# Tuning a helical minibinder against a cytoplasmic protein of Lacimicrobium alkaliphilum

A surface that mixes acidic, basic and nonpolar side chains poses a problem of placement: a binder must cover the greasy patches while finding partners for the charges beside them. The target here, a cytoplasmic protein from Lacimicrobium alkaliphilum or possibly one domain of it, presents such a surface, largely on loops. Every structure described, and every gain, loss or tie, is a computational estimate, not a measurement.

Target sequence: MLQNDILRRLRFALSLDNQATIAVFKLVDYELEENYLMSMMRREEEPGFTPCRDKILGLFLDGLIIKNRGRQDGVTPRPLKAGEILSNNDILRKIKIAMNYQQEDMLNILRAADFPIGKAELTALFRKPDHRSYRPCGDQLLRNFLQGMVKLNRPDAK

Starting binder: NSSPLSEEYRREYAILKAKLAELQAQLANPANSSPEARKAIEEAIDEVEEKMKFLKKLIRRLQ

Predicted complex (target, then binder):
Amino acid sequence: MLQNDILRRLRFALSLDNQATIAVFKLVDYELEENYLMSMMRREEEPGFTPCRDKILGLFLDGLIIKNRGRQDGVTPRPLKAGEILSNNDILRKIKIAMNYQQEDMLNILRAADFPIGKAELTALFRKPDHRSYRPCGDQLLRNFLQGMVKLNRPDAK
Amino acid sequence: NSSPLSEEYRREYAILKAKLAELQAQLANPANSSPEARKAIEEAIDEVEEKMKFLKKLIRRLQ
């Protein structure tokens, strides 16, 4: 699952059309051109496909935090620096912040996707990477989390 | 070397390796010849390689 698929699934789960998506990027001072957005929405085997970079997905998620939570002291998003990556754990954390999910909300979303996990397992996903109990968020878990968001936010989309 | 956590990390490493192969194929695709397209693909490759490097360090710590 490329970052493009994560962006596509988030846009679907939150019903964000092209203009709404561009407005989210504008909140983090990134002027996203519609043609560039559409090139990222192409399938990876199609001509004109552009891979979504970690920086771009990170900016989208930070813009979503601002859109839903406003600008707050001490929670100011920053762009990824050169050489920094955006892990699936980071993506999940930014979604949690943006949607103001509590731990129980996160567990319920995964349950809605028929991918239940325990509280201890969820806590391990939010540990710092150098923690002995740190667990990397796999693509399967993140995919099911995004599917759970779709099921709960778009119950009629089927 | 075959702990459940180590097996999980190795599975994620294999997923990243498959992503890397896909991006390398896109770089070779003549339809992606513009400087902007090539730069985006090369940066995505660098990101995947850094994730693979990090995950390999986690695997070594379990040995």

The 63-residue binder uses two helices. The first runs past target L2, E44 and D139, while the second crosses target P51, R53, D54 and I85. Each mutant is made from, and compared with, the working design, meaning the best so far, which is initially the starting binder.

## Introducing F9, A12, Y47 and Y61

With Y to F at position 9, E to A at 12, E to Y at 47 and R to Y at 61 applied, predicted binding is much reduced. The mutant cannot be placed reliably, so only the old contacts offer clues. Binder Y9 hydrogen-bonds to the backbone of target Y134, and binder E47 to that of target D54. Losing the hydroxyl or the carboxylate could matter, but the swaps cannot be separated.

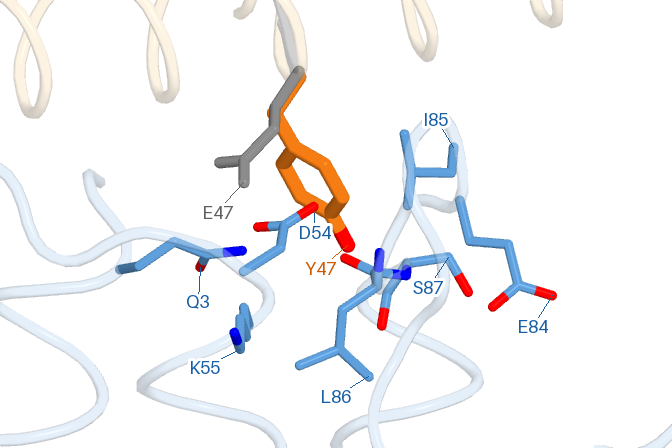
E to Y at position 47, overlaid on the earlier pose near target D54, K55 and I85, with the old side chain gray, the new one orange and target residues blue. Dashes in these pictures mark polar contacts in a single prediction; only those that persist from model to model count as bonds in the text.

## Introducing R19, Q51 and V54

Changing K to R at position 19, K to Q at 51 and F to V at 54 gives a far looser predicted hold, with no dependable pose. Neutral glutamine cannot keep the salt bridge from binder K51 to target D54, and valine offers less surface than binder F54 lays against target P129. Either loss may contribute.

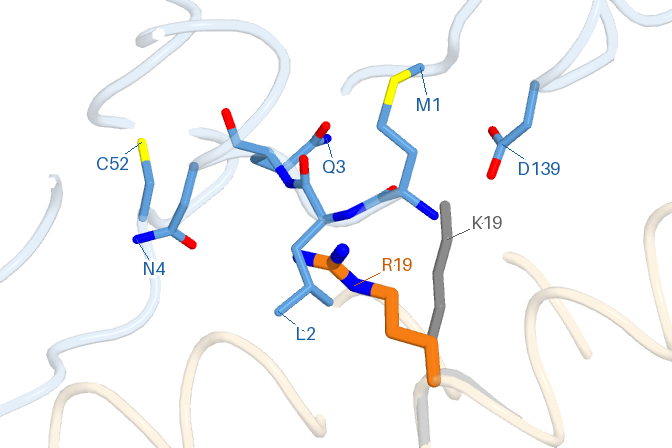
K to R at position 19, overlaid on the earlier pose near target M1, L2 and D139.

## Introducing K15, R19, Q22 and V37

The form with I to K at position 15, K to R at 19, E to Q at 22 and A to V at 37 is predicted to grip more tightly. Binder position 19 trades its salt bridge with target D139 for one with target E44, while Q22 removes a negative charge beside that same glutamate. Better charge matching is a plausible explanation, though no swap is isolated. Binder K15 makes no lasting contact, and V37 only grazes target F49 and T50. All four swaps enter the working design.

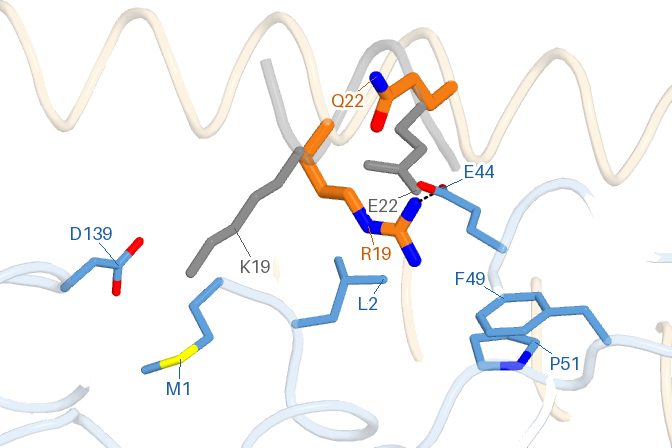
K to R at position 19 and E to Q at 22, with target L2, E44, F49 and D139.

## Introducing Y8, I9, Q43 and E51

Modelling E to Y at position 8, Y to I at 9, E to Q at 43 and K to E at 51 suggests far poorer binding, and the mutant finds no convincing placement. Binder E43 loses the charge that pairs with target R53 and K55. The reversal at binder position 51 would also set an acid against target D54, probably turning attraction into repulsion.

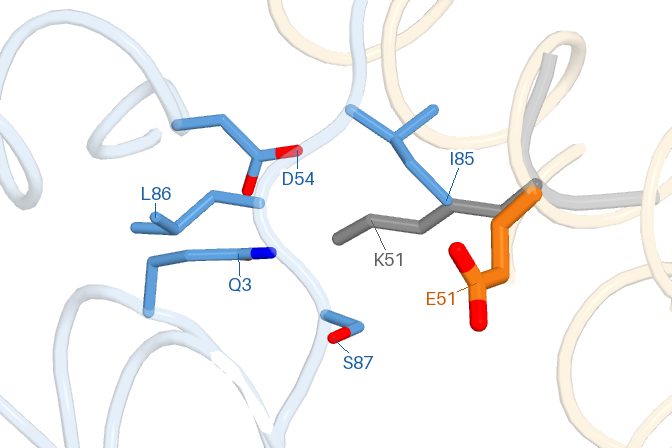
K to E at position 51, overlaid on the earlier pose near target D54 and I85.

## Introducing N5, K19 and K43

Carrying L to N at position 5, R to K at 19 and E to K at 43, the binder forms a much weaker predicted interaction than the working design. Its pose is uncertain. Binder K43 would face the positive target R53 and K55, a likely clash of charges, and the shorter K19 might not preserve arginine's bridge to target E44.

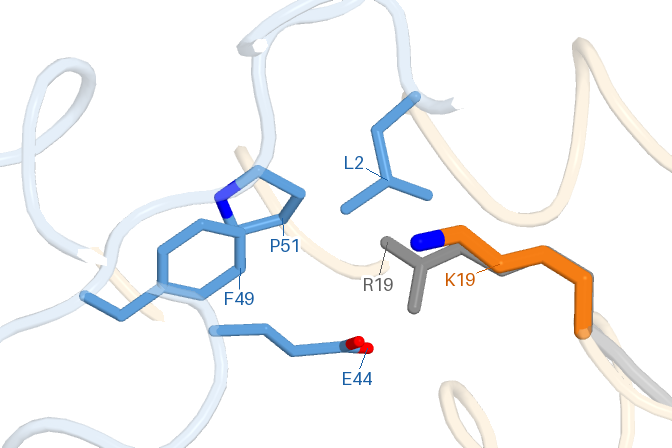
R to K at position 19, overlaid on the earlier pose near target L2 and E44.

## Introducing R51

The mutant with K to R at position 51 is expected to bind far less strongly. Arginine keeps the salt bridge to target D54 and the contact with I85, and adds a hydrogen bond to the backbone of target L86. Nearby, however, binder E47, E50 and F54 lose contacts with target K55, G83 and I85, respectively. The bulkier group may unsettle its neighbours, though the contacts hardly explain so large a drop.

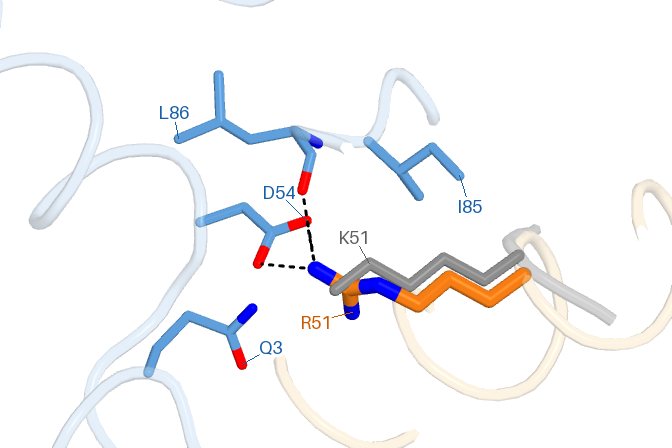
K to R at position 51, with target D54, I85 and L86.

## Introducing Y22, V23 and D43

With Q to Y at position 22, L to V at 23 and E to D at 43 applied, computed binding is much reduced, and no trustworthy pose emerges. Binder L23 rests on target P51 and E43 reaches target R53 and K55. Both are shortened while position 22 gains a ring, so the cause remains open.

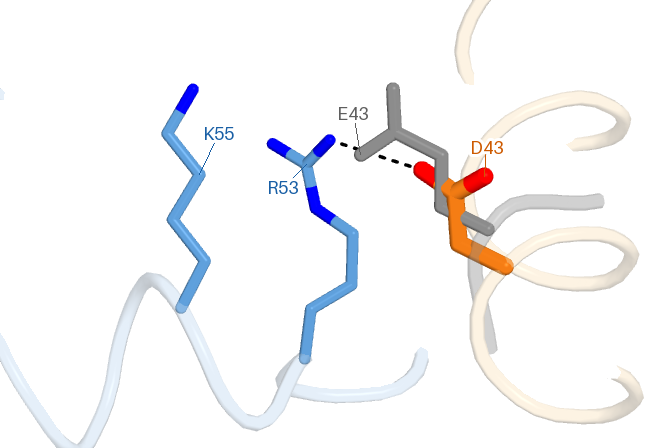
E to D at position 43, with target R53 and K55.

## Introducing F40, L47 and L51

Changing A to F at position 40, E to L at 47 and K to L at 51 leaves the predicted hold far looser and the pose unresolved. Leucine side chains cannot reproduce the hydrogen bonds from binder E47 to the backbone of target D54 and K55, or the salt bridge from K51. Phenylalanine may also crowd target P51 and R53, which touch binder A40.

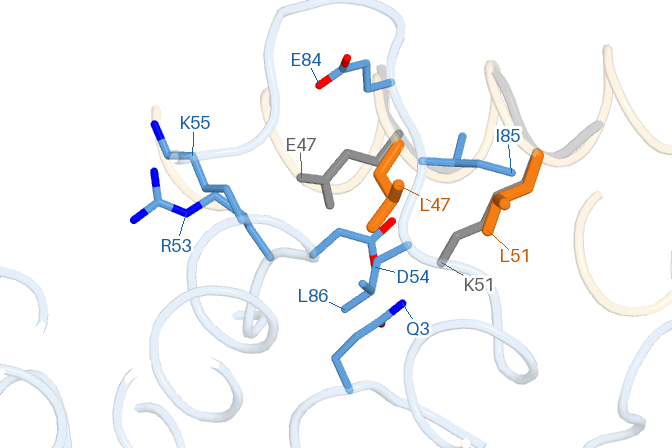
E to L at position 47 and K to L at 51, overlaid on the earlier pose near target R53, D54, K55 and I85.

## Introducing V5, K12 and Q47

The form with L to V at position 5, E to K at 12 and E to Q at 47 is expected to grip far less tightly, and lacks a reliable pose. On paper, the last two swaps relieve repulsion from target D139 and D54. Binder E47 also accepts backbone hydrogen bonds, however, and a carboxylate may do that better than an amide.

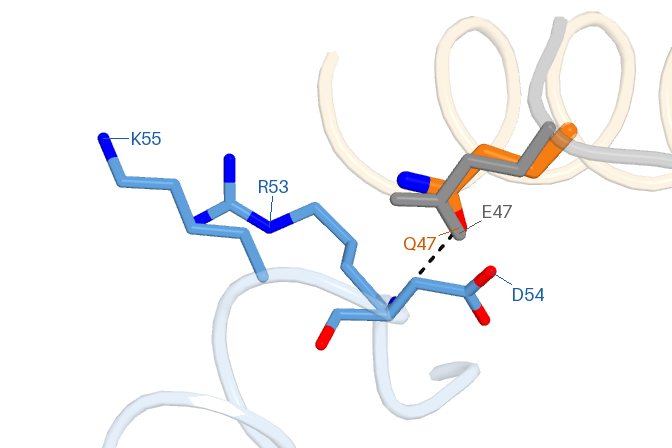
E to Q at position 47, with target R53, D54 and K55.

## Introducing S26, V40 and D50

Modelling Q to S at position 26, A to V at 40 and E to D at 50 suggests poorer binding. Binder S26 loses glutamine's hydrogen bond to target E44, perhaps for lack of reach. Binder V40 still touches target P51 and R53, and position 50 moves its contact from target G83 to I85. The lost bond is the most visible cost, but not a proven cause.

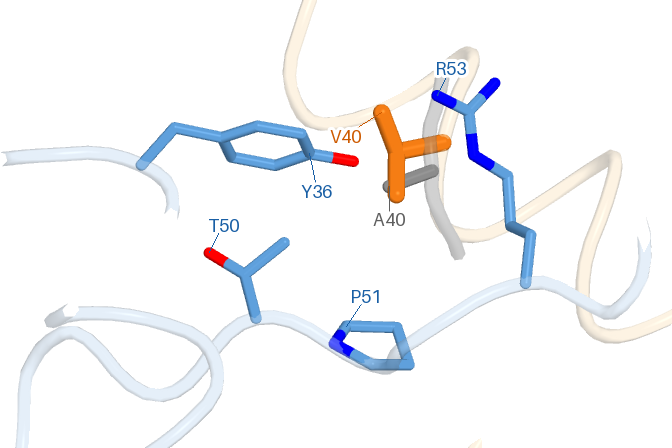
A to V at position 40, with target T50, P51 and R53.

## Introducing G40

Carrying A to G at position 40, the binder forms a far weaker predicted interaction, with no settled placement. This lone swap removes the methyl group that meets target P51 and R53. Glycine also favors helices less than alanine does, so both packing and helix stability may suffer.

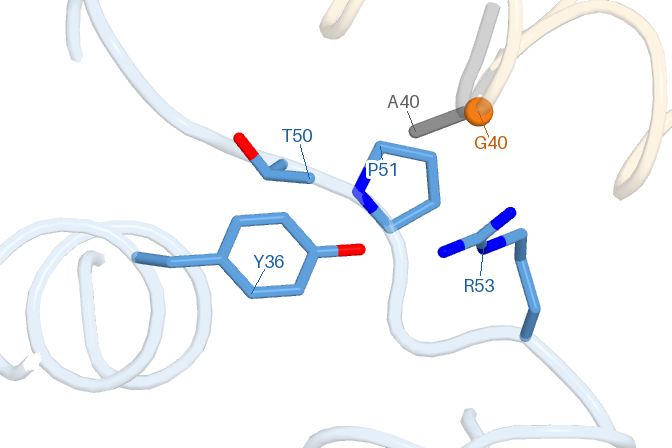
A to G at position 40, with target P51 and R53.

## Introducing Y19

The mutant with R to Y at position 19 is predicted to bind more strongly. Binder Y19 gives up the salt bridge to target E44 but keeps target L2 and adds F49, suggesting that covering this nonpolar patch is worth more than the ion pair. Binder Q22 now hydrogen-bonds to the backbone of target E44, while Q26 loses its bond to that residue. Y19 joins the working design.

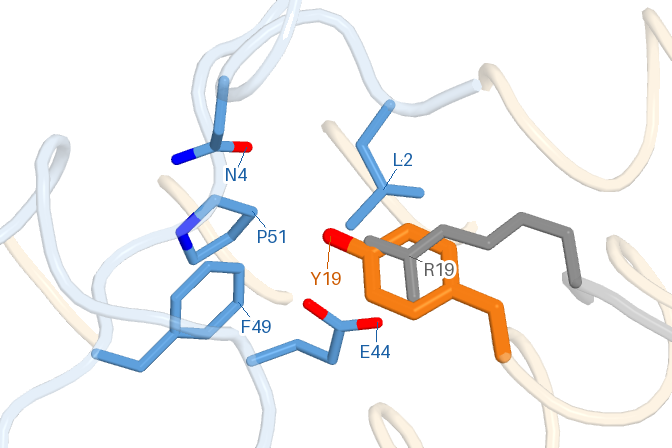
R to Y at position 19, with target L2, E44 and F49.

## Introducing D43, Q50 and F58

With E to D at position 43, E to Q at 50 and L to F at 58 applied, predicted binding stays about the same. Binder D43 keeps the bridge to target R53 but loses K55, Q50 gains a hydrogen bond to the backbone of target G83, and F58 touches target P136 as leucine does. Gains and losses may cancel, and the working design is unchanged.

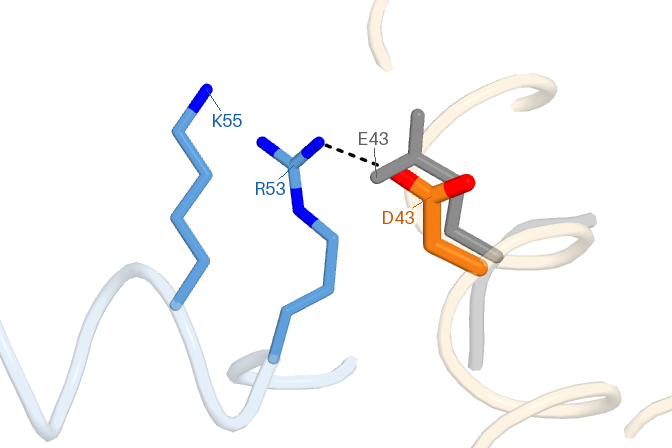
E to D at position 43, with target R53 and K55.

## Introducing Q51

Changing K to Q at position 51 makes the predicted hold far looser, and the complex cannot be modelled with confidence. Because the swap stands alone, this design appears to depend on binder K51, most likely for its salt bridge to target D54.

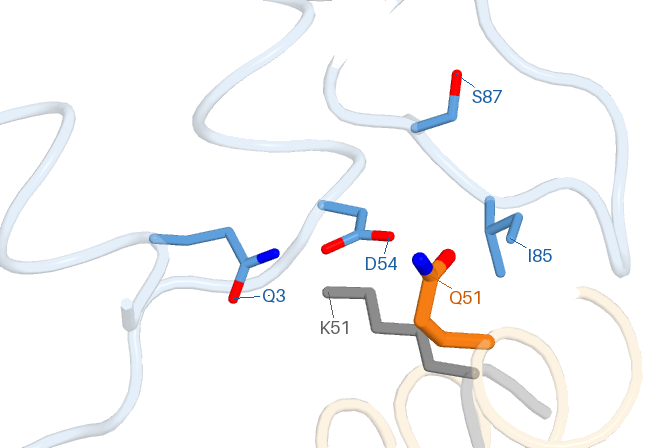
K to Q at position 51, with target D54 and I85.

## Introducing K12, A50 and Q51

The form with E to K at position 12, E to A at 50 and K to Q at 51 is predicted to grip far less tightly. Binder K12 turns repulsion from target D139 into a salt bridge, but Q51 retains only its contact with target I85, and A50 merely brushes that residue. The new ion pair apparently cannot make up for leaving target D54 without its lysine partner.

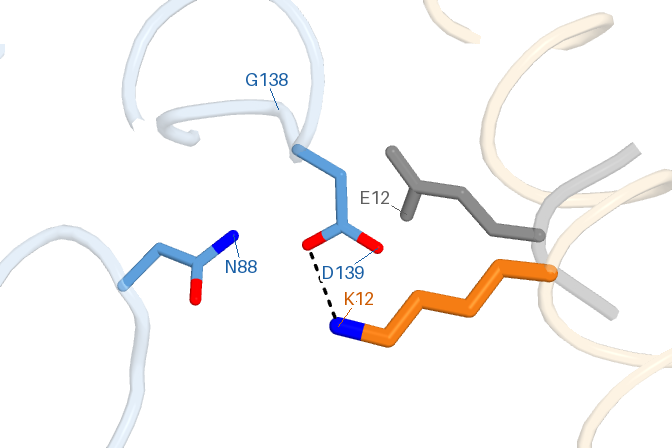
E to K at position 12, with target G138 and D139.

## Introducing K12, K22 and Q51

Modelling E to K at position 12, Q to K at 22 and K to Q at 51 suggests better binding. The binder shifts, and its Q51 now hydrogen-bonds to target D54 and the backbone of E84 while lying against G83 and I85. Binder K22 forms a salt bridge with target E44, K12 only skims target S87, and Y19 loses target F49.

This mutant differs from the preceding one only in having K22 and keeping E50. The new bridge may favor a pose in which glutamine finds partners, though E50 could also matter. All three swaps enter the working design.

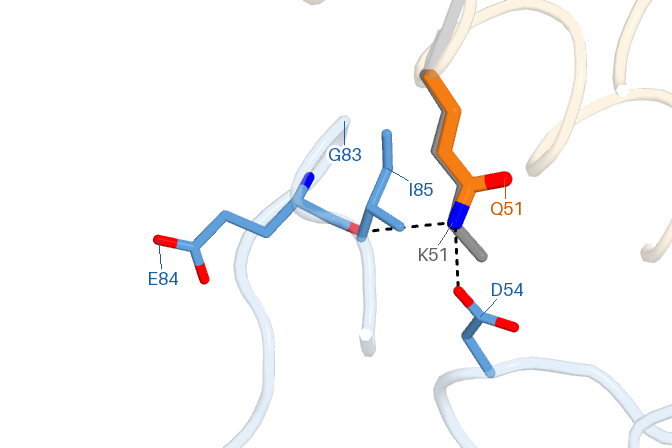
K to Q at position 51, with the old binder overlaid on the new pose near target D54, G83, E84 and I85.

## Introducing Q8, V16 and V41

Carrying E to Q at position 8, L to V at 16 and I to V at 41, the binder forms a weaker predicted interaction than the working design. Binder Q8 keeps the hydrogen bond to target Y134 and adds one to N89, and K12 gains a bridge to target D54. Yet the pose shifts, pulling binder V37 away from target G48 and T50, and A40 away from T50. That lost packing may outweigh the polar gains.

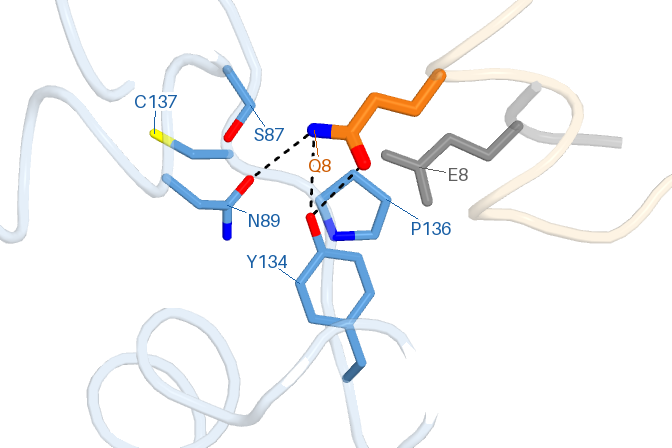
E to Q at position 8, with target N89, Y134 and P136.

## What the target asks of a binder

The best design carries K12, K15, Y19, K22, V37 and Q51. Its predicted binding is far better than that of the start, and its interface is modelled with confidence.

Final binder: NSSPLSEEYRRKYAKLKAYLAKLQAQLANPANSSPEVRKAIEEAIDEVEEQMKFLKKLIRRLQ

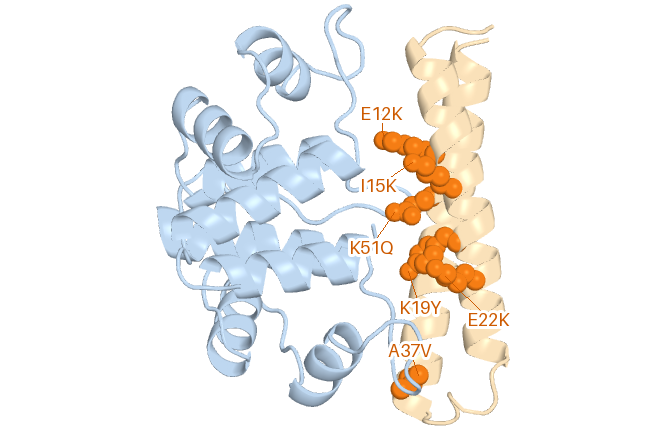
The final complex, with the target pale blue, the binder pale orange and side chains that differ from the start as orange spheres.

On the first helix, the predictions favor tyrosine at binder position 19, against target L2, and a positive side chain at 22, facing target E44. Binder L23 and A44 cover target P51, while E8 hydrogen-bonds to target Y134.

On the second helix, they favor compact nonpolar residues at 37 and 40 along the target loop around T50, an acid at 43 for target R53, and glutamate at 47 for the backbone of target D54 and K55. Much of this rests on combined swaps. Binder position 51 needs a polar partner for target D54 that also fits against I85: lysine in the original pose, or glutamine in the shifted one, seen with K12, K22 and E50 together.

The predictions argue against glycine at binder position 40, arginine at 51 and glutamine introduced alone at 51. Less directly, they discourage charge reversal at 43 or 51 and any replacement of E47.